# Binding a response regulator around an exposed phenylalanine

A phenylalanine juts from a helix of the target, a response regulator from an unclassified Methanoculleus. Beside it lie a nonpolar patch, a loop and several acidic side chains. The binder is a helical miniprotein of 73 residues.

Target sequence: MTEVPCQRIMVVDDDVFILEVMKELFEPEGIEVVAVESGDACIAELKKGFRGVVLMDIMMPRKDGWETIKEMLDLDLMEGNVVAMLTAKDVPDGELEYIKEHVIDYITKPFEADEIVTVVKGYLDYLA

Starting binder: SKEEFIEKIGKLATWFMGLVGGDVDDDFVEEVSDFLEEYEDEDDYDKVYRELFKIFLKHFRKYLRERRRKRRQ

The two are predicted to dock like this:
């Protein structure tokens, strides 16, 4: 029996419109979408065993995307995951530069529907 | 405030137009225009935003259905 890998993405963004958009884009394609509104919720899902593509918004209240990635690293939650940032205008200075090597890509908002689907499917293929 | 509401609408419109690559139909334009006229005097801006959000999401779903149909042709 040939098993097809379960394709999963997590979308981490405090903007509910983007979370709904991602569900509409990927669920009909057979890709599971875990939509969370904060970095803390992201960490909780990873601790429950989520592994897949993580689409991480940078600008979130209270804990931004960079702080969330730092926490993922500190807790050893990066393995088995691929992280792409949704907005990347501000990159942390020197001491956080090592975080850049743990991010596969930067996707600028606003993005076109077909474009984001193509890019994310590429990330899922990388993990497979 | 009204200024914050206008900024939120602009942001929503920018995201939507990006997502669909500028491919909007007359039904979308007419529905948004009619909605804005109907709610011209509404002062509960959060309510207006939520209803407009639903209109945008509805037309995004329509866009996706049409794109998927075209891909199968």
């Amino acid at each position: 029996m040939t098993e097809v890998p379960c394709q999963r993405i997590m979308v981490v963004d405090d903007d509910v419109f983007i979370l709904e958009v991602m569900k509409e884009l990927f669920e009909p394609e057979g890709i599971e979408v875990v939509a969370v509104e904060s970095g803390d919720a992201c960490i909780a899902e990873l601790k429950k065993g989520f592994r897949g593509v993580v689409l991480m918004d940078i600008m979130m209240p209270r804990k931004d995307g960079w702080e969330t990635i730092k926490e993922m690293l500190d807790l050893d939650l990066m393995e088995g995951n691929v992280v792409a940032m949704l907005t990347a205008k501000d990159v942390p200075d020197g001491e956080l530069e090592y975080i850049k090597e743990h991010v596969i890509d930067y996707i600028t908002k606003p993005f076109e529907a077909d474009e984001i689907v193509t890019v994310v499917k590429g990330y899922l293929d990388y993990l497979a | 405030s009204k200024e914050e509401f206008i900024e939120k609408i602009g942001k929503l419109a920018t995201w939507f137009m990006g997502l669909v690559g500028g491919d909007v139909d007359d039904d979308f334009v007419e529905e948004v225009s009619d909605f804005l006229e109907e709610y011209e005097d509404e002062d509960d801006y959060d309510k207006v935003y939520r209803e407009l959000f639903k209109i945008f999401l509805k037309h995004f779903r329509k866009y996706l259905r049409e794109r998927r149909r075209k891909r199968r042709q």

All structures and binding effects here are computed, so however plausible, they remain unmeasured predictions. Each design mutates the best design so far and is compared with it; mutations carry forward only where stated.

## The nonpolar patch and its rim

What happens to predicted affinity when L19->A/F60->E/R61->E/Y63->W is introduced into the binder? L19, in helix 1, packs against target V21 and F111. In helix 3, F60 covers target V21, E24, L25 and A113, R61 pairs with target E24, and Y63 grazes target A113.

Result: Predicted affinity falls sharply, and no reliable pose emerges. Lost packing and new acids facing target E24 are plausible causes.

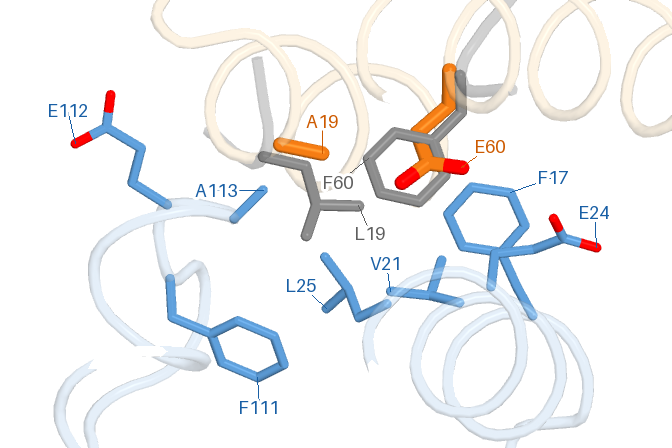
L19->A/F60->E overlaid on the earlier pose near target V21, E24 and F111, with old side chains gray, new ones orange and target residues blue. In every panel, a dashed line is a polar contact in that particular model; the description keeps to bonds found in a majority of the models.

Would L19->A alone strengthen the binder's grip? Besides packing, L19 forms backbone hydrogen bonds with target F111 and A113.

Result: No, the predicted grip is far weaker, with no dependable pose. This version of the binder seems to need the leucine's packing.

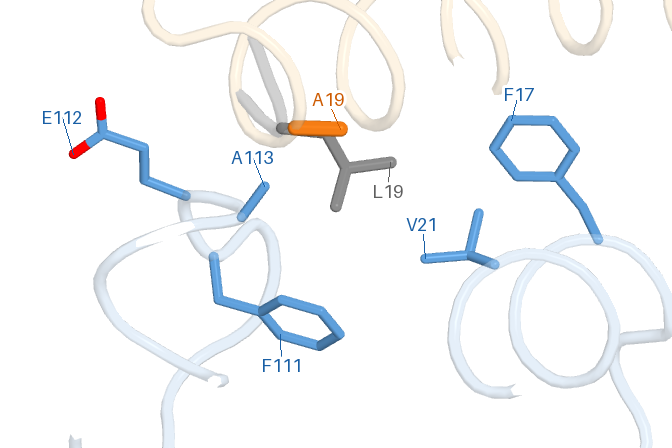
L19->A overlaid on the earlier pose beside target V21, F111 and A113.

In what direction, if any, would Y63->W alone move binding? The tyrosine only skims target A113.

Result: Upward, by prediction, and this becomes the best design so far. W63 packs against target A113, while binder F60 loses that contact. The larger ring probably covers the small alanine better.

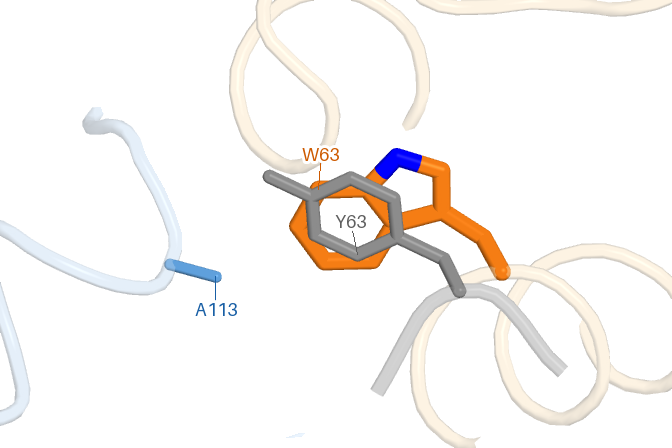
Y63->W next to target A113.

What happens to affinity with T14->N/F60->H/R67->I/R71->L? Binder T14 rests on target P110, F60 lies over target V21 and L25, and both arginines pair with target D114.

Result: Modelled affinity drops steeply, and the pose is uncertain. Removing positive charge and putting polar histidine on a nonpolar patch could both contribute.

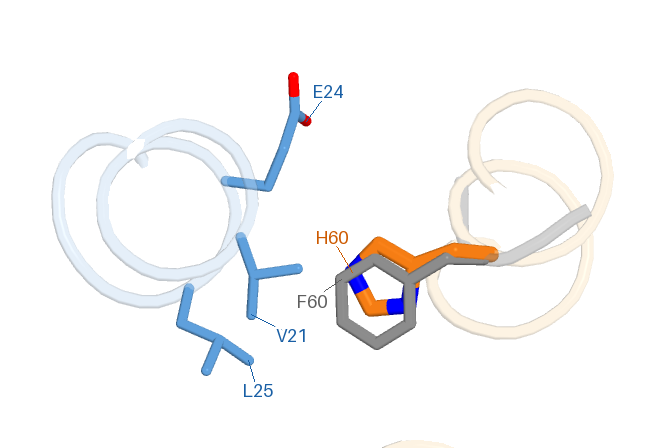
F60->H overlaid on the earlier pose near target V21, E24 and L25.

## Around target F17 and the neighboring loop

Would L12->M/F16->Y strengthen the grip? In binder helix 1, L12 packs against target F17, the exposed phenylalanine, and F16 brushes it.

Result: Yes, predicted binding strengthens, and both mutations carry forward. M12 and Y16 touch much as their predecessors did, while binder F53 gains target E20 and binder L57 loses target F17. These shifts do not clearly explain the gain.

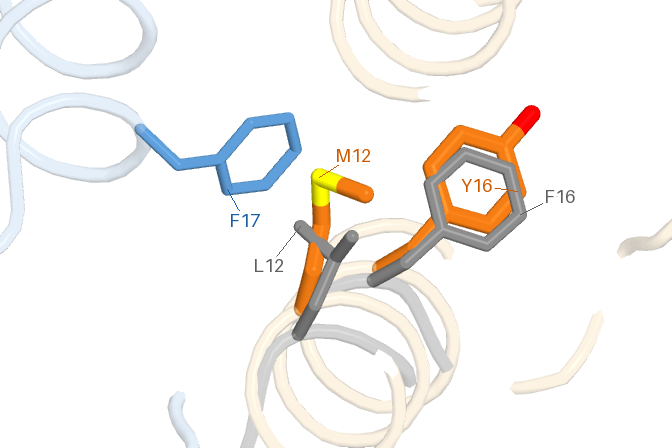
L12->M/F16->Y around target F17.

In what direction, if any, would K11->R/G21->K move binding? Binder K11 forms a salt bridge with target D15, and G21, in a binder loop, just reaches target E112.

Result: Predicted binding stays put. R11 keeps the bridge and K21 lies against target E112, perhaps too exposed to add much.

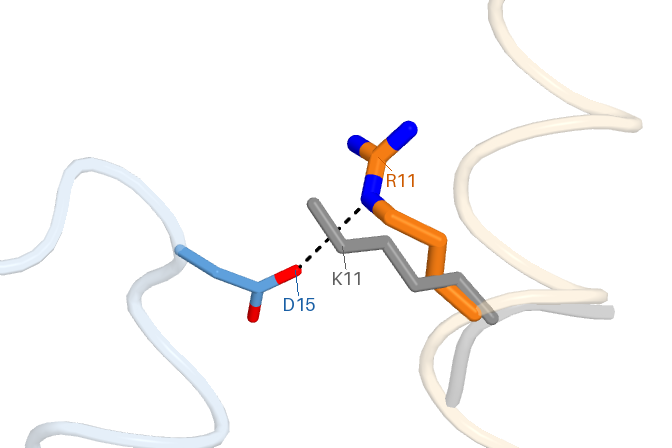
K11->R beside target D15.

What happens to affinity with W15->T/G21->K/D43->E/F53->M? Binder W15 spans target F17, I18, K109, P110 and F111, and G21 grazes target E112. D43, in a loop, has no steady partner, while F53, in helix 3, touches target V16, F17 and E20.

Result: Predicted affinity rises greatly, making this the best design so far. T15 touches only target F17, M53 keeps target V16 and F17, K21 meets target E112, and E43 stays clear. Binder T14, Y16 and L19 gain packing on target P110, F17 and A113, respectively. Shedding bulk may let helix 1 settle better, but no single mutation can be credited.

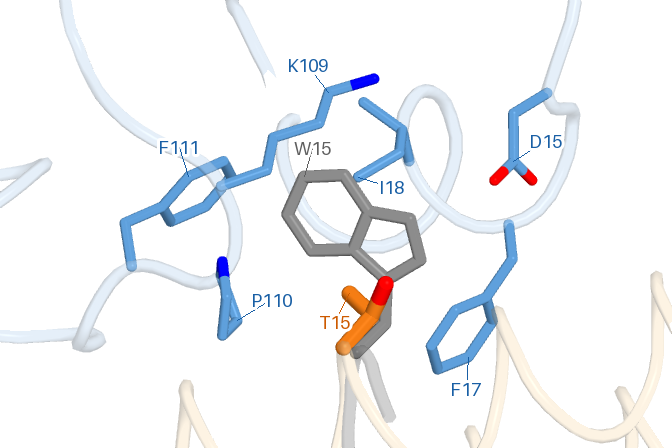
W15->T among target F17, I18, K109, P110 and F111.

Would T14->F/L19->E tighten the grip? Binder T14 sits on target P110, and L19 nestles among target V21, F111 and A113.

Result: No, the computed grip weakens greatly. F14 finds no steady partner. E19 touches target K109 instead of the nonpolar pocket and loses its backbone bond to target A113. A carboxylate is probably too costly to bury there.

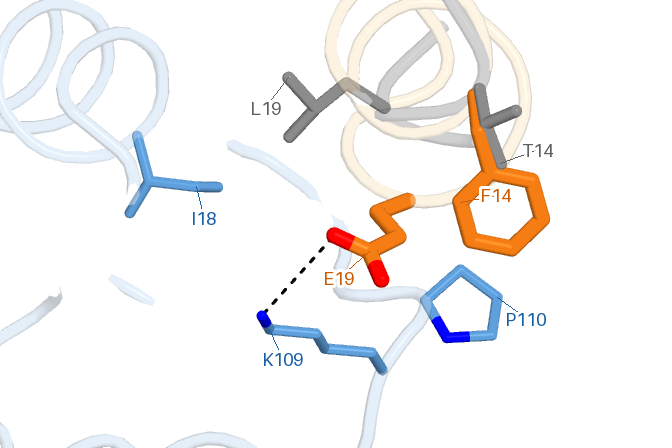
T14->F/L19->E near target I18, K109 and P110, with the old binder overlaid on the new pose.

## Helix 3 and the contacts with the target's loop

In what direction, if any, would R69->A move binding? This helix 3 arginine has no lasting target contact.

Result: In neither direction, as modelled. A69 also stays clear, which likely explains the tolerance.

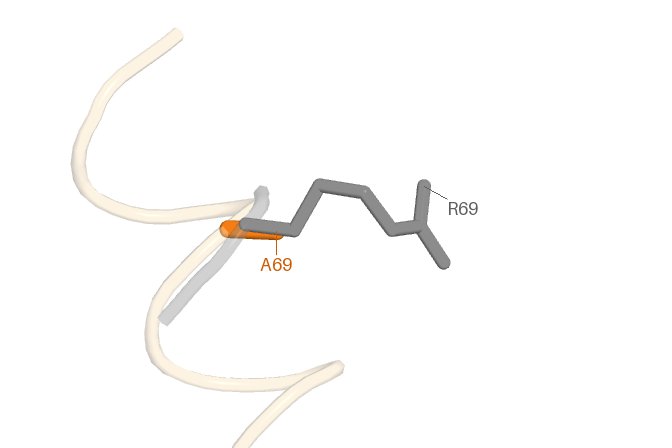
R69->A, with no target residue close enough to draw.

What happens to affinity when L19->A enters the current binder? The leucine packs against target V21, F111 and A113.

Result: Predicted affinity holds steady. A19 loses the packing but keeps the backbone bonds to target F111 and A113, and binder T15 gains target I18. The same mutation badly hurt the starting binder, so the intervening changes apparently reduce reliance on this side chain.

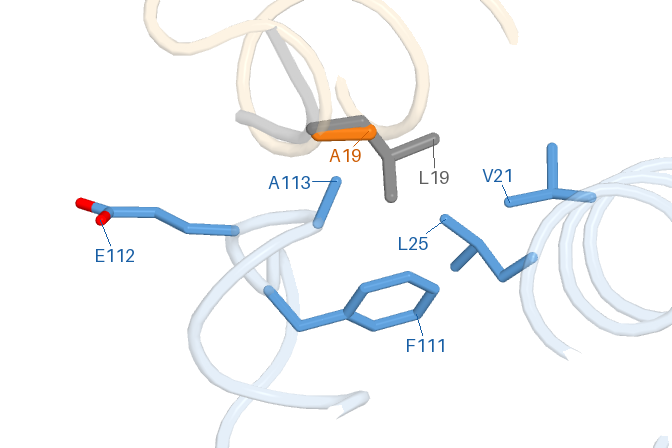
L19->A beside target V21, F111 and A113.

Would M53->F/F60->A strengthen the grip? Binder M53 touches target V16 and F17, and F60 covers target V21, E24 and L25.

Result: No, predicted binding stays roughly where it was. F53 adds target E20, while A60 only brushes target F17. Binder L19 now reaches target L25, possibly compensating for the missing ring.

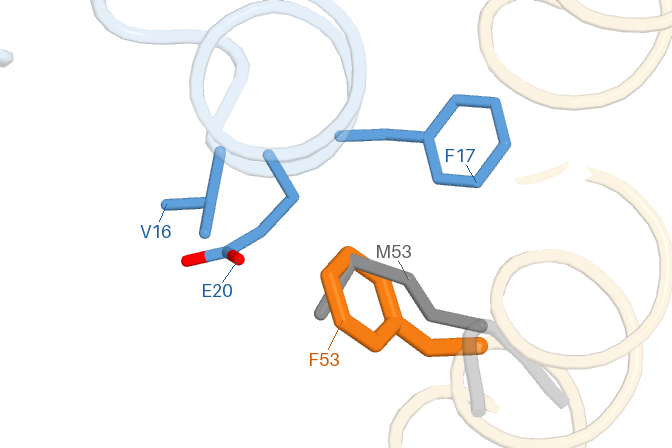
M53->F near target V16, F17 and E20.

In what direction, if any, would K21->A/F60->I move binding? Binder K21 leans on target E112, and F60 on target V21, E24 and L25.

Result: Computed binding hardly moves. A21 still touches target E112, I60 packs against target F17, and binder L19 again reaches target L25. Neither the charge nor the ring appears essential.

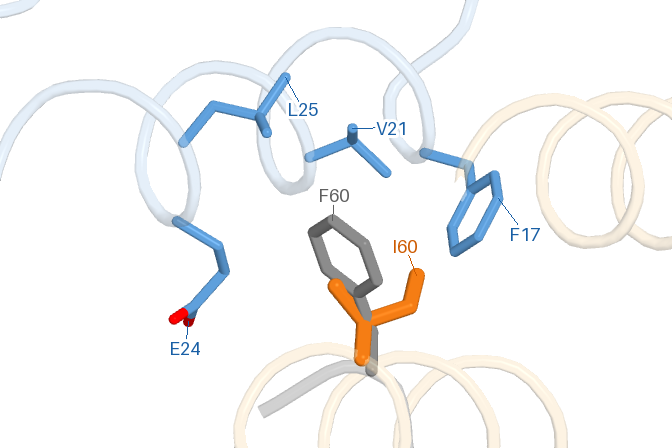
F60->I among target F17, V21, E24 and L25.

What happens to affinity with Y49->F/L57->F/F60->H/R61->L, all in helix 3? Y49 skims target D15 and F17, L57 touches target F17 and E20, F60 covers the nonpolar patch, and R61 pairs with target E24.

Result: Predicted affinity plunges, leaving no trustworthy pose. Crowding at 57, polarity at 60 and the lost salt bridge are all candidates.

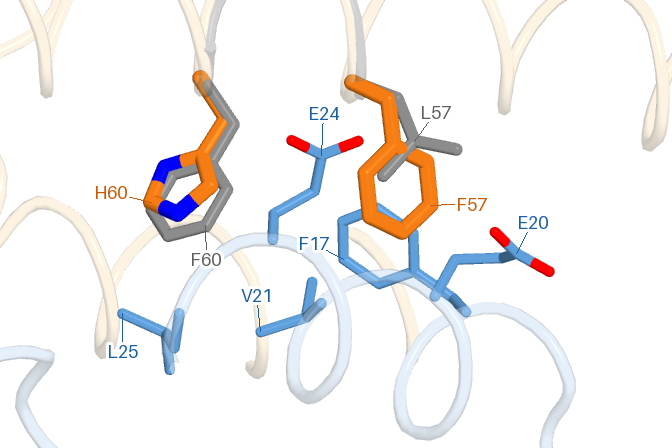
L57->F/F60->H overlaid on the earlier pose near target F17, E20, V21 and L25.

Would G18->A/K21->R improve the grip? Binder G18, in helix 1, grazes target P110, F111 and E112, and K21 rests on target E112.

Result: No, modelled binding is about the same. A18 packs against target P110, and R21 forms a salt bridge with target E112. At this edge, competition from water may cancel the benefit.

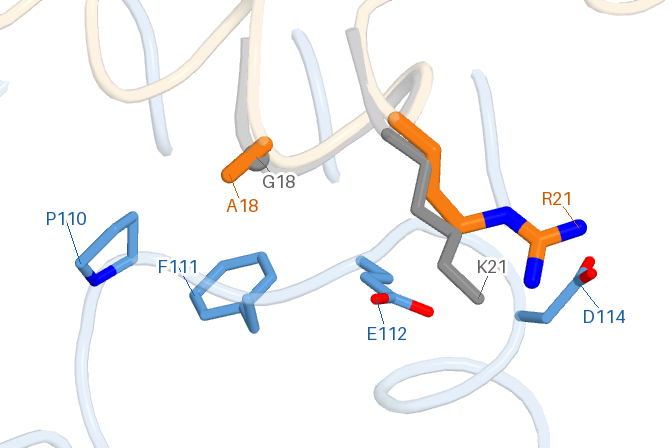
G18->A/K21->R beside target P110, F111 and E112.

In what direction, if any, would I6->E/L19->A/K21->G/R67->K move binding? Binder I6 has no steady partner, L19 fills its pocket, K21 touches target E112, and R67 pairs with target D114.

Result: Predicted binding stays level. E6 remains clear of the target, and G21 barely reaches it. A19 retains its backbone bonds and K67 the salt bridge, which may suffice.

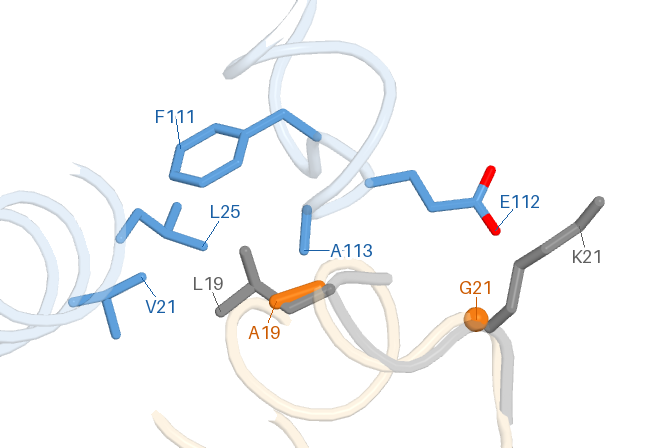
L19->A/K21->G near target V21, F111, E112 and A113.

What happens to affinity with F60->L alone? The ring lies across target V21, E24 and L25.

Result: Expected affinity holds steady. L60 keeps target V21 and E24 but loses L25, suggesting that a smaller nonpolar side chain is enough.

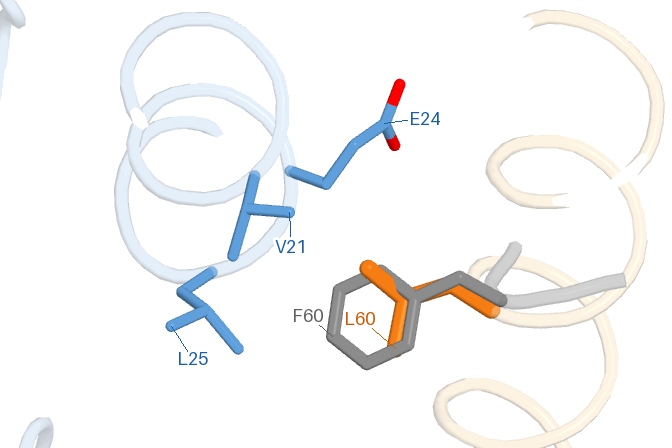
F60->L facing target V21, E24 and L25.

## The acidic edge and the core

Would L19->I/K21->R/R61->E/R68->M strengthen the grip? Binder L19 occupies its pocket and K21 meets target E112, while R61 and R68 pair with target E24 and E29, respectively.

Result: No, the predicted grip is much weaker. I19 and R21 keep the old contacts, but E61 scarcely touches target E24 and M68 has no steady partner. Lost salt bridges and repulsion between acids are the likeliest causes.

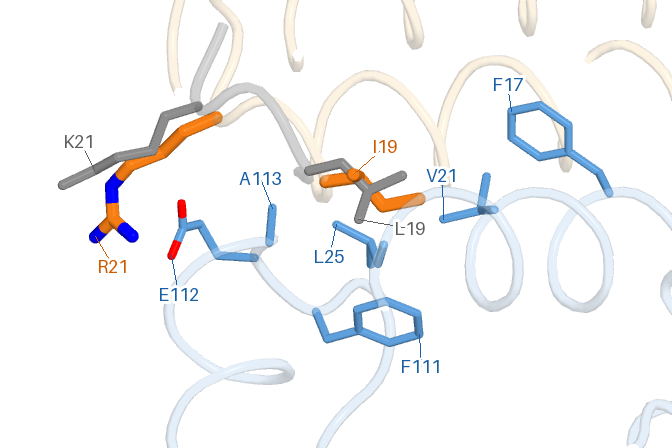
L19->I/K21->R near target V21, F111, E112 and A113.

In what direction, if any, would M12->K/L57->A/L64->K/R67->Y move binding? Binder M12 and L57 flank target F17, L64 packs against target E24, and R67 pairs with target D114.

Result: Steeply downward in the prediction, with no convincing pose. Placing charge beside target F17 and thinning its cover may be responsible, though the lost salt bridge could also matter.

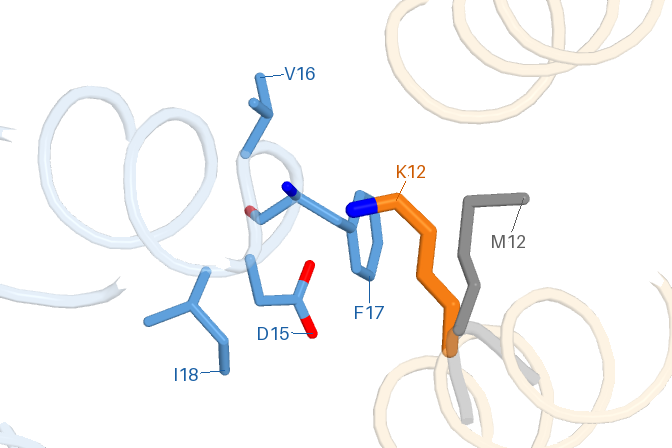
M12->K overlaid on the earlier pose near target D15, V16, F17 and I18.

What happens to affinity with L19->A/K21->G/F56->I/R67->K? Binder L19 sits in its pocket, K21 touches target E112, F56 packs against target F17, and R67 pairs with target D114.

Result: Predicted affinity falls sharply. I56 still touches target F17, K67 keeps its bridge and G21 grazes target E112, but A19 loses its backbone bond to target F111. The other three mutations were tolerated together alongside I6->E, so suspicion falls on F56->I, at least in this combination.

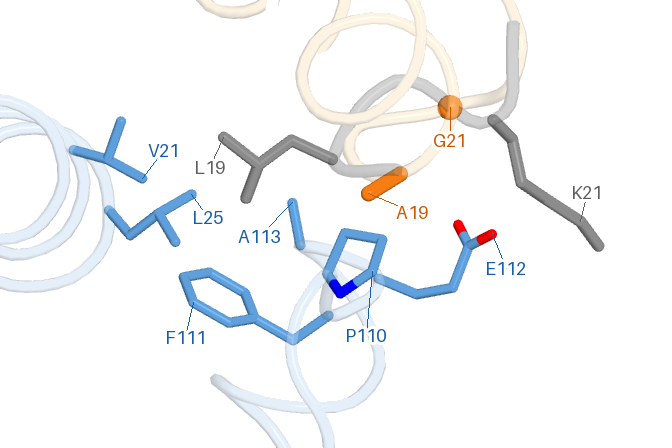
L19->A/K21->G beside target V21, F111, E112 and A113.

## What this target wants

The best design overall carries L12->M/W15->T/F16->Y/G21->K/D43->E/F53->M/Y63->W. It has a confidently modelled interface and is predicted to bind far better than the starting binder.

Final binder: SKEEFIEKIGKMATTYMGLVKGDVDDDFVEEVSDFLEEYEDEEDYDKVYRELMKIFLKHFRKWLRERRRKRRQ

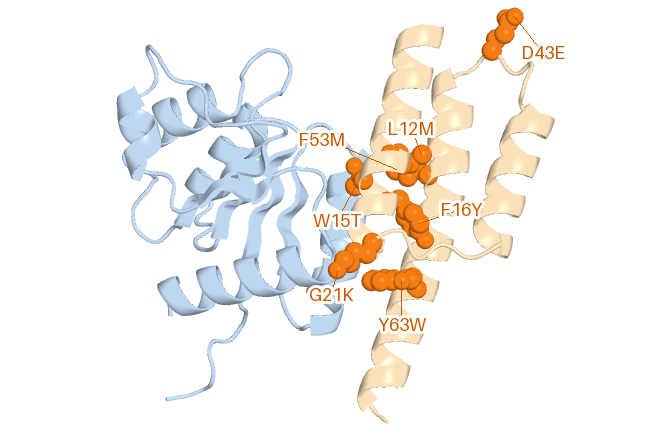
The whole final complex, with the target pale blue, the binder pale orange and side chains that differ from the start as orange spheres.

The predictions favor a largely nonpolar enclosure for target F17, built from binder M12, T15, Y16, M53, F56 and L57. Position 56 probably needs its ring, whereas position 15 does well without bulk. They also favor tryptophan at binder 63, over target A113.

Binder position 19 should keep its backbone bonds to target F111 and A113. Leucine is the safest choice there, since alanine works only in some settings. Binder position 60 accepts several nonpolar side chains, and position 21 is permissive.

Along helix 3, the predictions favor positive side chains at 61, 67, 68 and 71, facing target E24, E29 and D114. They argue against acids at binder 19 or 61, polar residues at 60 and charge beside target F17, although each of those warnings comes from designs with several mutations.